The target is a universal stress protein family protein from Caballeronia, or possibly one domain of it. The site lies mainly along a helix and a neighbouring strand, where acidic side chains mingle with hydrophobic ones.

Target sequence: MRCIVVAYNGSECALGAALFAKHMAQQRGARLHILTVARVPAVGFDACMNEIMEQRIAHWEQALSVLKARLPDTQDTIRLSLRTGDPWREIVDYAAEHGAGEIVVGCRRYWLGRWPASHVVRRVVAHARCAVTVVPKPGRAFTATHGHAVA

The binder is a 124-residue nanobody, numbered sequentially rather than by an antibody scheme.

Starting design: QVQLVESGGGLVQAGGSLRLSCAASRRTSSVESMAWFRQAPGKEREFVAKIQLDIGLETYGDSVKGRFTISRDKGKNTVYLQMDSLKPEDTAVYYCAAALNLEGYANLSNYDYWGQGTQVTVSS

Co-folded model of the target and the binder:
Amino acid sequence: MRCIVVAYNGSECALGAALFAKHMAQQRGARLHILTVARVPAVGFDACMNEIMEQRIAHWEQALSVLKARLPDTQDTIRLSLRTGDPWREIVDYAAEHGAGEIVVGCRRYWLGRWPASHVVRRVVAHARCAVTVVPKPGRAFTATHGHAVA
Amino acid sequence: QVQLVESGGGLVQAGGSLRLSCAASRRTSSVESMAWFRQAPGKEREFVAKIQLDIGLETYGDSVKGRFTISRDKGKNTVYLQMDSLKPEDTAVYYCAAALNLEGYANLSNYDYWGQGTQVTVSS
């Protein structure tokens, strides 16, 4: 059974997306991969890059420990992964590498902030080679496959 | 005190696969994570992969992501490195490392115990 990949960035919307993806994986008998990407700055202070990344990795390791405690996994079917890089690219690459059938992402838009604040979601939808389900807060999920929305 | 023993190294053709194992003398609450590093001749020791033992969180170096998989036997003192799509550039001595009470990543000083290493050779 093809796995499901959910992107997790620590937000309430991302937690909701992770819970949604967990139920989806259970219904399909699929494994769930929870992926977090520690962002590498596009332009940065090169002399301190290693220290910056060590600090960002440590931050996400702590956040993911908290998340794991909040997600019951009695069947040990959840896989946790932390990558460094550009979030949308790492999400798409990870899903392709693992043959994922679906990518699940949360929506961080506020009611009045519907402007394109979620660069990552837009790029994932545009570049994914599998279905992408967007889970808004609150609201119903939207599914897109290769640029086609499936709801 | 924790003693680490690597096994599974050897000679393999490019494109092939190999699985390394690292057994810790005991698994206690004081060992938080285990990792693999590698050192090719004339190069510095390089981070390969890490797993946090309690939650199973996996982290990979850029040169191996997508090809290597770190895993653990839940409830046992063993971690593994499955190495797929091997390249001659993966030729190195592979070291197992363990961190006590501290989260580590690529920084060697964050790891308290080290194995003796196992040789992996990938022929072209």

All structures and binding effects here are model predictions, and experiments might show otherwise. Each round mutates the template, meaning the best design so far.

We begin with lysine 50 to asparagine, in the binder's CDR2 loop, where Lys50 forms a salt bridge with Glu61 on the target helix. The bottom line is much poorer predicted binding, so the template stays. The variant finds no reliable pose. Asparagine is short and neutral, and probably cannot replace a positive charge that reaches the glutamate.

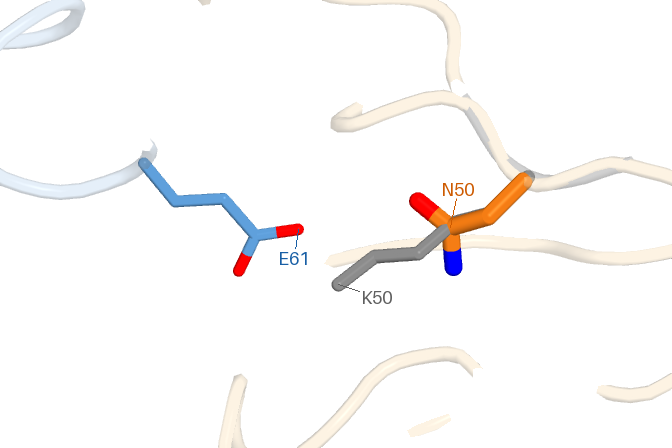
Lysine 50 to asparagine, laid onto the template's pose near target Glu61, with the old side chain gray, the new one orange and the target blue. In every panel, a dashed line is a polar contact in that particular model; some don't hold up in repeat predictions, and the text doesn't count them.

Round two changes glycine 56 to alanine, at a CDR2 position that only grazes target Leu80. This mutation leaves predicted binding about as it is, and is not kept. Ala56 also just grazes Leu80, while binder Gln52 gains a hydrogen bond to target Ser65 and binder Ile55 meets target Leu64. There seems to be room for a methyl group, but little reward for it.

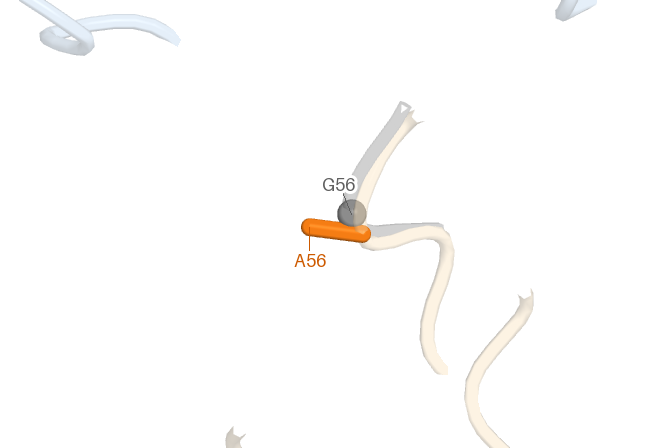
Glycine 56 to alanine, with no target residue close enough to draw.

Round three pairs isoleucine 55 to leucine with alanine 106 to tyrosine. Ile55, in CDR2, rests against target Ser65, Lys68 and Leu80, and Ala106, in CDR3, hydrogen-bonds through its backbone to target Glu54. Against the target, this variant is predicted to perform far worse than the template. No convincing complex emerges. Leucine's different branching may fit poorly, or tyrosine may crowd the helix; the pair cannot tell us which.

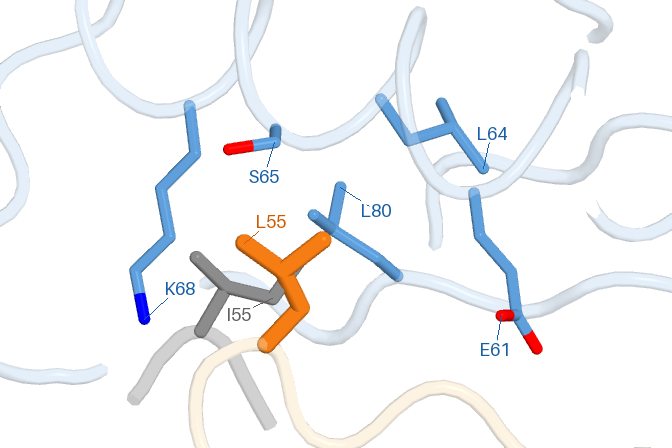
Isoleucine 55 to leucine, with target Glu61, Leu64, Ser65, Lys68 and Leu80.

Next come glutamine 52 to histidine, in CDR2, and glycine 104 to leucine, in CDR3. Gln52 lies against target Glu61, which Gly104 only brushes. Edited this way, the binder is expected to bind much less strongly, and the template stands. The pose becomes uncertain. Both mutations add bulk near the helix, but neither can be blamed individually from this round.

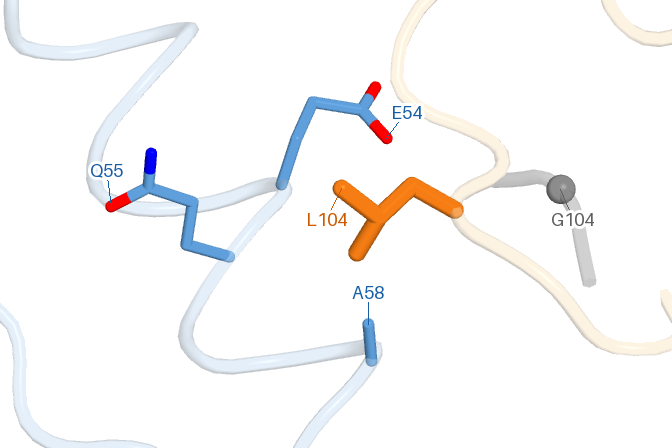
Glycine 104 to leucine, laid onto the template's pose, with target Glu54, Gln55 and Ala58.

Round five tries glutamine 52 to arginine alone, again replacing the side chain that leans on target Glu61. Predicted binding improves greatly, and this variant becomes the template. Arg52 keeps that contact and adds hydrogen bonds to the backbone of Glu61 and to target Ser65. Its length and several hydrogen-bond donors probably let it span a turn of the helix, while its charge suits the acidic surroundings.

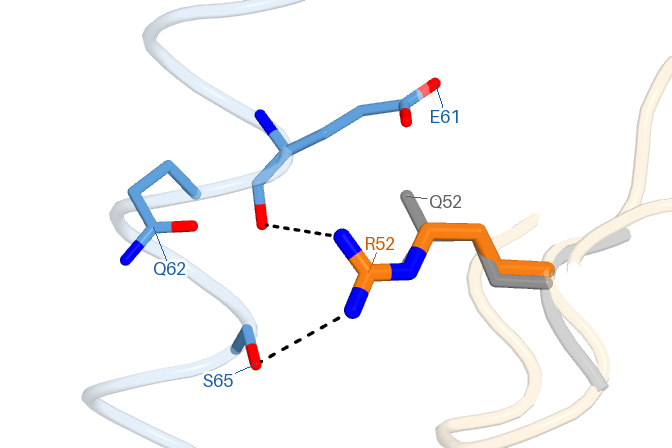
Glutamine 52 to arginine, with target Glu61, Gln62 and Ser65.

Round six combines glycine 56 to phenylalanine with tyrosine 105 to alanine. Gly56 still skims target Leu80. Tyr105, in CDR3, covers target Glu54 and Ile57 and makes a backbone hydrogen bond to Glu54. The net result is far poorer predicted binding, and both are dropped. The model cannot place this variant with confidence. Removing the tyrosine ring plausibly costs packing, though a position that tolerates alanine may also lack room for phenylalanine.

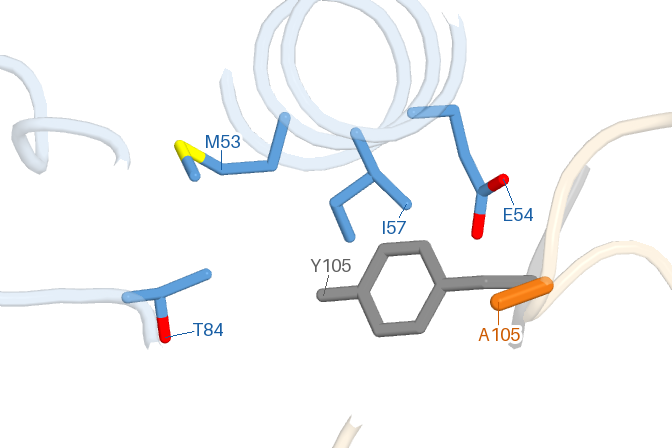
Tyrosine 105 to alanine, with target Met53, Glu54, Ile57 and Thr84.

Round seven tests isoleucine 55 to glutamine, at the CDR2 contact with target Ser65, Lys68 and Leu80. This mutation sharply weakens predicted binding and is discarded. No dependable pose remains. A flexible polar side chain is probably a poor substitute for a compact hydrophobic one between helix and strand. The earlier leucine variant hints that shape matters too, although it carried a second mutation.

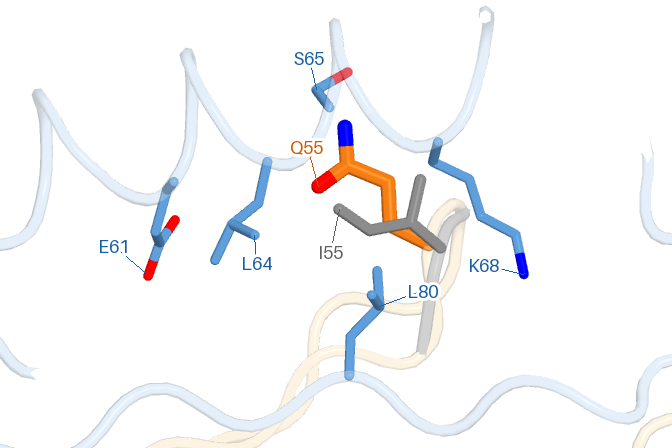
Isoleucine 55 to glutamine, laid onto the template's pose, with target Glu61, Leu64, Ser65, Lys68 and Leu80.

Round eight takes glycine 104 to leucine by itself. In the current template, Gly104 lightly touches target Glu54. The variant is predicted to perform far worse than the template, and has no settled pose. Glycine may allow a backbone conformation or a close approach that leucine prevents. This mutation could therefore account for round four without any contribution from the histidine.

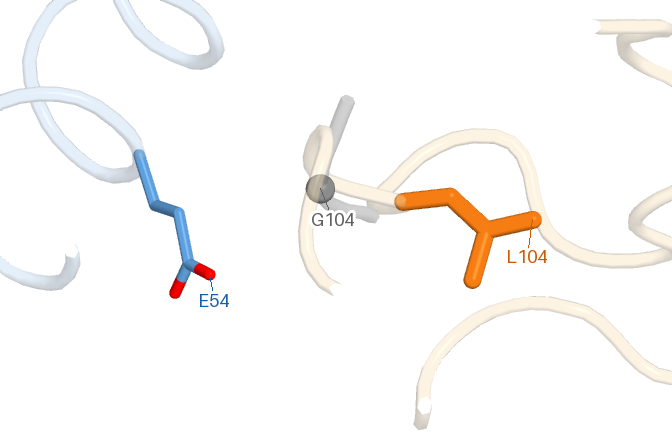
Glycine 104 to leucine, with target Glu54.

Round nine brings glutamate 32 to lysine, in CDR1, and leucine 102 to proline, in CDR3. Glu32 has no consistent target contact, and Leu102 only brushes target Glu61. With these mutations the binder is expected to bind more strongly, and both enter the template. Neither position gains a contact, although binder Asn110 now hydrogen-bonds to target Glu54. Proline may stiffen the loop, and lysine may complement the acidic site from a distance, but the direct contacts leave the gain unexplained.

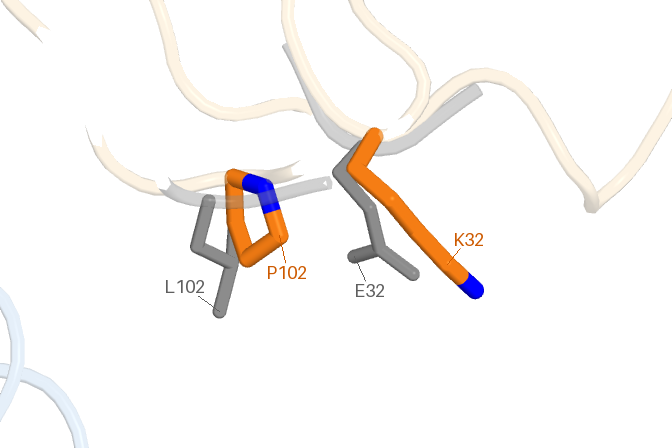
Leucine 102 to proline and glutamate 32 to lysine, with no target residue close enough to draw.

In round ten the mutations are leucine 57 to isoleucine and asparagine 107 to arginine. Leu57, in CDR2, nestles among target Glu61, Leu64, Leu80, Ser81 and Leu82, while Asn107, in CDR3, makes a backbone hydrogen bond to target Glu54. Predicted binding improves, and both are carried forward.

Arg107 keeps the backbone bond, lies along Glu54 and forms a salt bridge with target Glu51. Ile57 retains Glu61, Leu64 and Leu80 but gives up the other two. Elsewhere in the binder, Tyr105 reaches target Met53 and Ile55 loses target Lys68. The new charge pair is an appealing explanation, but neither mutation is tested alone.

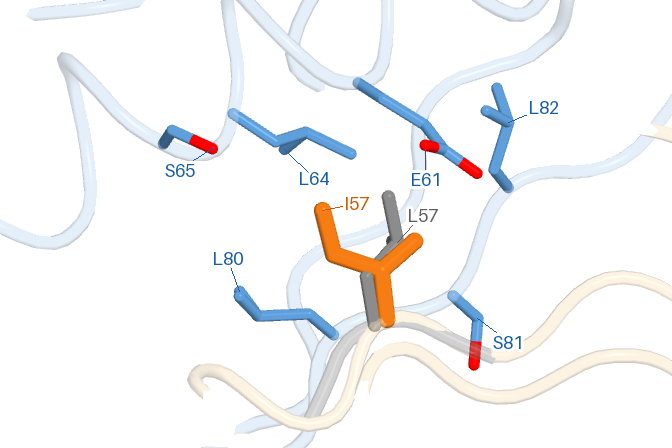
Leucine 57 to isoleucine, with target Glu61, Leu64, Ser65, Leu80, Ser81 and Leu82.

Round eleven changes arginine 52 to asparagine and glutamate 58 to glutamine, both in CDR2. By now Arg52 forms a salt bridge with target Glu61. Glu58 forms one with target Arg79, and its backbone pairs with that of target Leu80 and Leu82. The upshot is much poorer predicted binding, so the template is retained.

Asn52 manages a hydrogen bond to Glu61, while Gln58 merely grazes Leu82 and no longer pairs with the strand. Binder residues 55, 57 and 59 pick up some packing, which apparently cannot offset the lost salt bridges and backbone pairing.

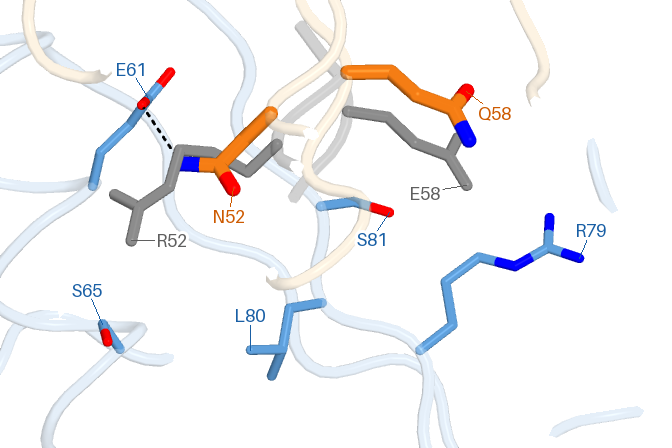
Glutamate 58 to glutamine and arginine 52 to asparagine, with target Glu61, Ser65, Arg79, Leu80 and Ser81.

Round twelve makes alanine 106 to histidine and asparagine 110 to lysine in CDR3. Both old residues hydrogen-bond to target Glu54, Ala106 through its backbone. These mutations weaken predicted binding and are not kept.

His106 now touches and hydrogen-bonds to target Asn50, and Lys110 hardly reaches Glu54. Binder Arg107 gains a salt bridge to Glu54, but Tyr105 loses its backbone bond there and its contact with target Met53. The binder's framework Lys65 also loses a hydrogen bond to the backbone of target Thr84. The loop seems to shift out of a good arrangement, despite the added positive charge.

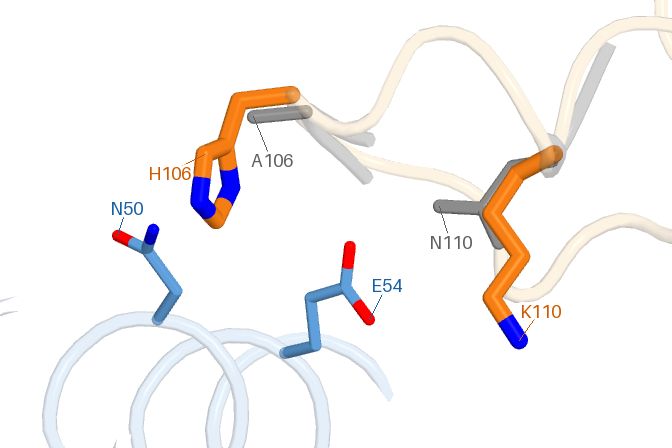
Alanine 106 to histidine and asparagine 110 to lysine, with target Asn50 and Glu54.

Round thirteen tries lysine 50 to tyrosine and arginine 52 to histidine, replacing both binder residues that form salt bridges with target Glu61. This variant is predicted to fare far worse than the template. Tyr50 settles against target Ile57, His52 hydrogen-bonds to Glu61, and neighbouring CDR2 contacts rearrange. Histidine is mostly uncharged at neutral pH, so the likely cost is that Glu61 loses both positive partners.

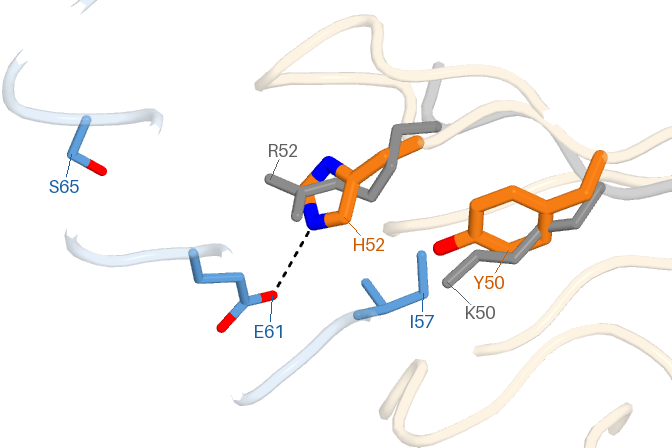
Arginine 52 to histidine and lysine 50 to tyrosine, with target Ile57, Glu61 and Ser65.

Round fourteen couples arginine 52 to asparagine with tyrosine 105 to aspartate. Arg52 pairs with target Glu61, and Tyr105 spreads across target Met53, Glu54 and Ile57. So edited, the binder is expected to bind much less strongly, and the template is unchanged. No trustworthy pose is found. Besides removing a salt bridge, the pair swaps a broad ring for a negative charge near Glu54, and either change could be responsible.

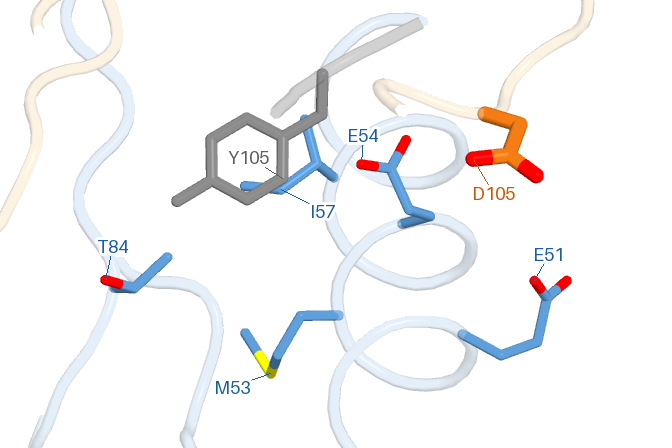
Tyrosine 105 to aspartate, laid onto the template's pose, with target Glu51, Met53, Glu54, Ile57 and Thr84.

Round fifteen introduces glutamate 58 to leucine and alanine 106 to asparagine. Glu58 holds target Arg79 and the strand backbone, while the backbone of Ala106 bonds to target Glu54. Predicted binding worsens greatly, and both are set aside. The binder has no clear placement. Leucine cannot form the salt bridge, and asparagine may crowd the loop, though their effects are not separable.

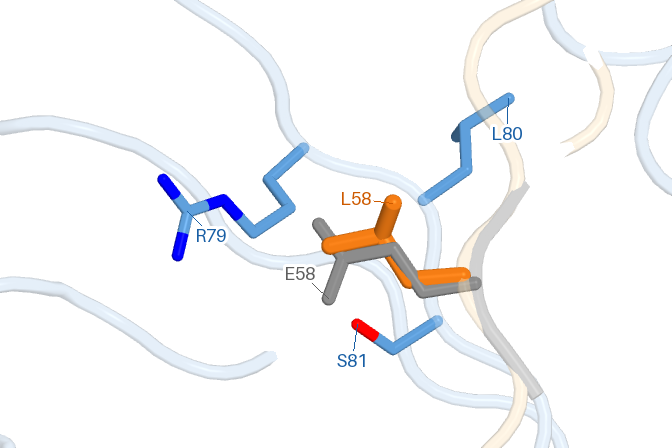
Glutamate 58 to leucine, with target Arg79, Leu80 and Ser81.

Round sixteen changes arginine 52 to glutamate and proline 102 to asparagine. Arg52 lies against target Glu61 in a salt bridge, whereas Pro102 only skims it. The bottom line is poorer predicted binding, and the template stays.

Glu52 makes no lasting target contact, as like charges would suggest, and Asn102 remains peripheral. Binder Ile55 and Ile57 regain target Lys68 and Leu82, respectively. The loss is milder than in the other rounds that replace Arg52, suggesting that their accompanying mutations do part of the damage.

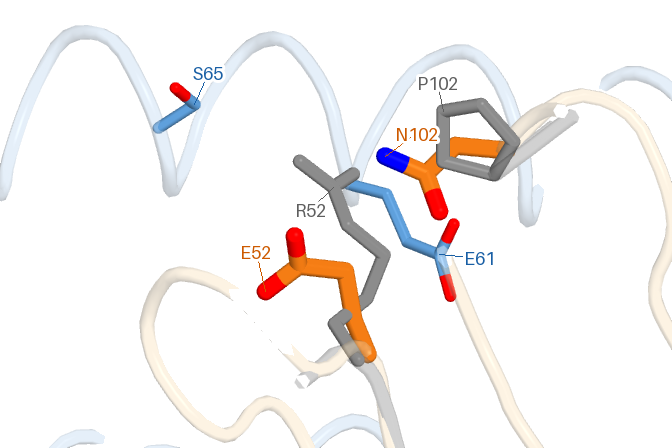
Arginine 52 to glutamate and proline 102 to asparagine, with target Glu61 and Ser65.

The best design is thus the template from round ten, carrying Lys32, Arg52, Ile57, Pro102 and Arg107. It has a confidently modelled interface and is predicted to bind far better than the start.

Final design: QVQLVESGGGLVQAGGSLRLSCAASRRTSSVKSMAWFRQAPGKEREFVAKIRLDIGIETYGDSVKGRFTISRDKGKNTVYLQMDSLKPEDTAVYYCAAALNPEGYARLSNYDYWGQGTQVTVSS

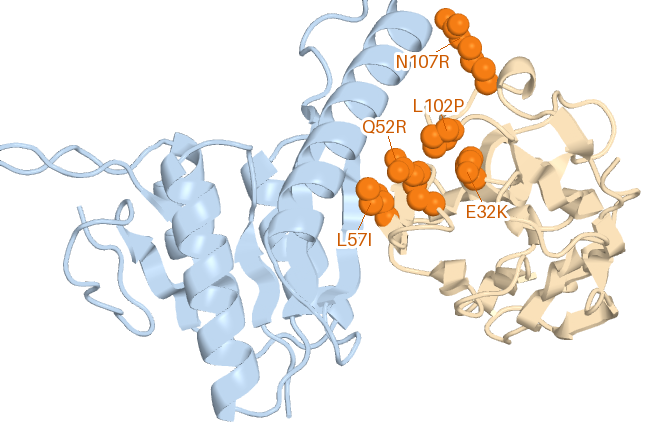
The final complex, with the target pale blue, the binder pale orange and the side chains that differ from the start as orange spheres.

For this target, the predictions favor long, positive side chains facing the acidic helix. Binder Lys50 and Arg52 at target Glu61 have the clearest support, each from a single mutation, while Arg107 at target Glu51 is supported only as part of a pair. On the strand they favor an acidic binder residue 58, meeting target Arg79 and pairing with the backbone. The binder's framework Lys65 and Lys74 add salt bridges to target Glu90 and Asp76, though neither is varied.

For packing, the predictions favor isoleucine at binder position 55, a branched hydrophobic residue at 57 against target Leu64 and Leu80, and probably tyrosine at 105 over target Met53 and Ile57. Binder residues 105 to 107 and Asn110 should keep their hydrogen bonds to target Glu54. The changes to avoid are shortening or neutralizing the partners of Glu61, making position 55 polar and adding bulk at Gly104. Larger residues at 106 and a ring at 56 also look risky, although that evidence comes only from paired mutations.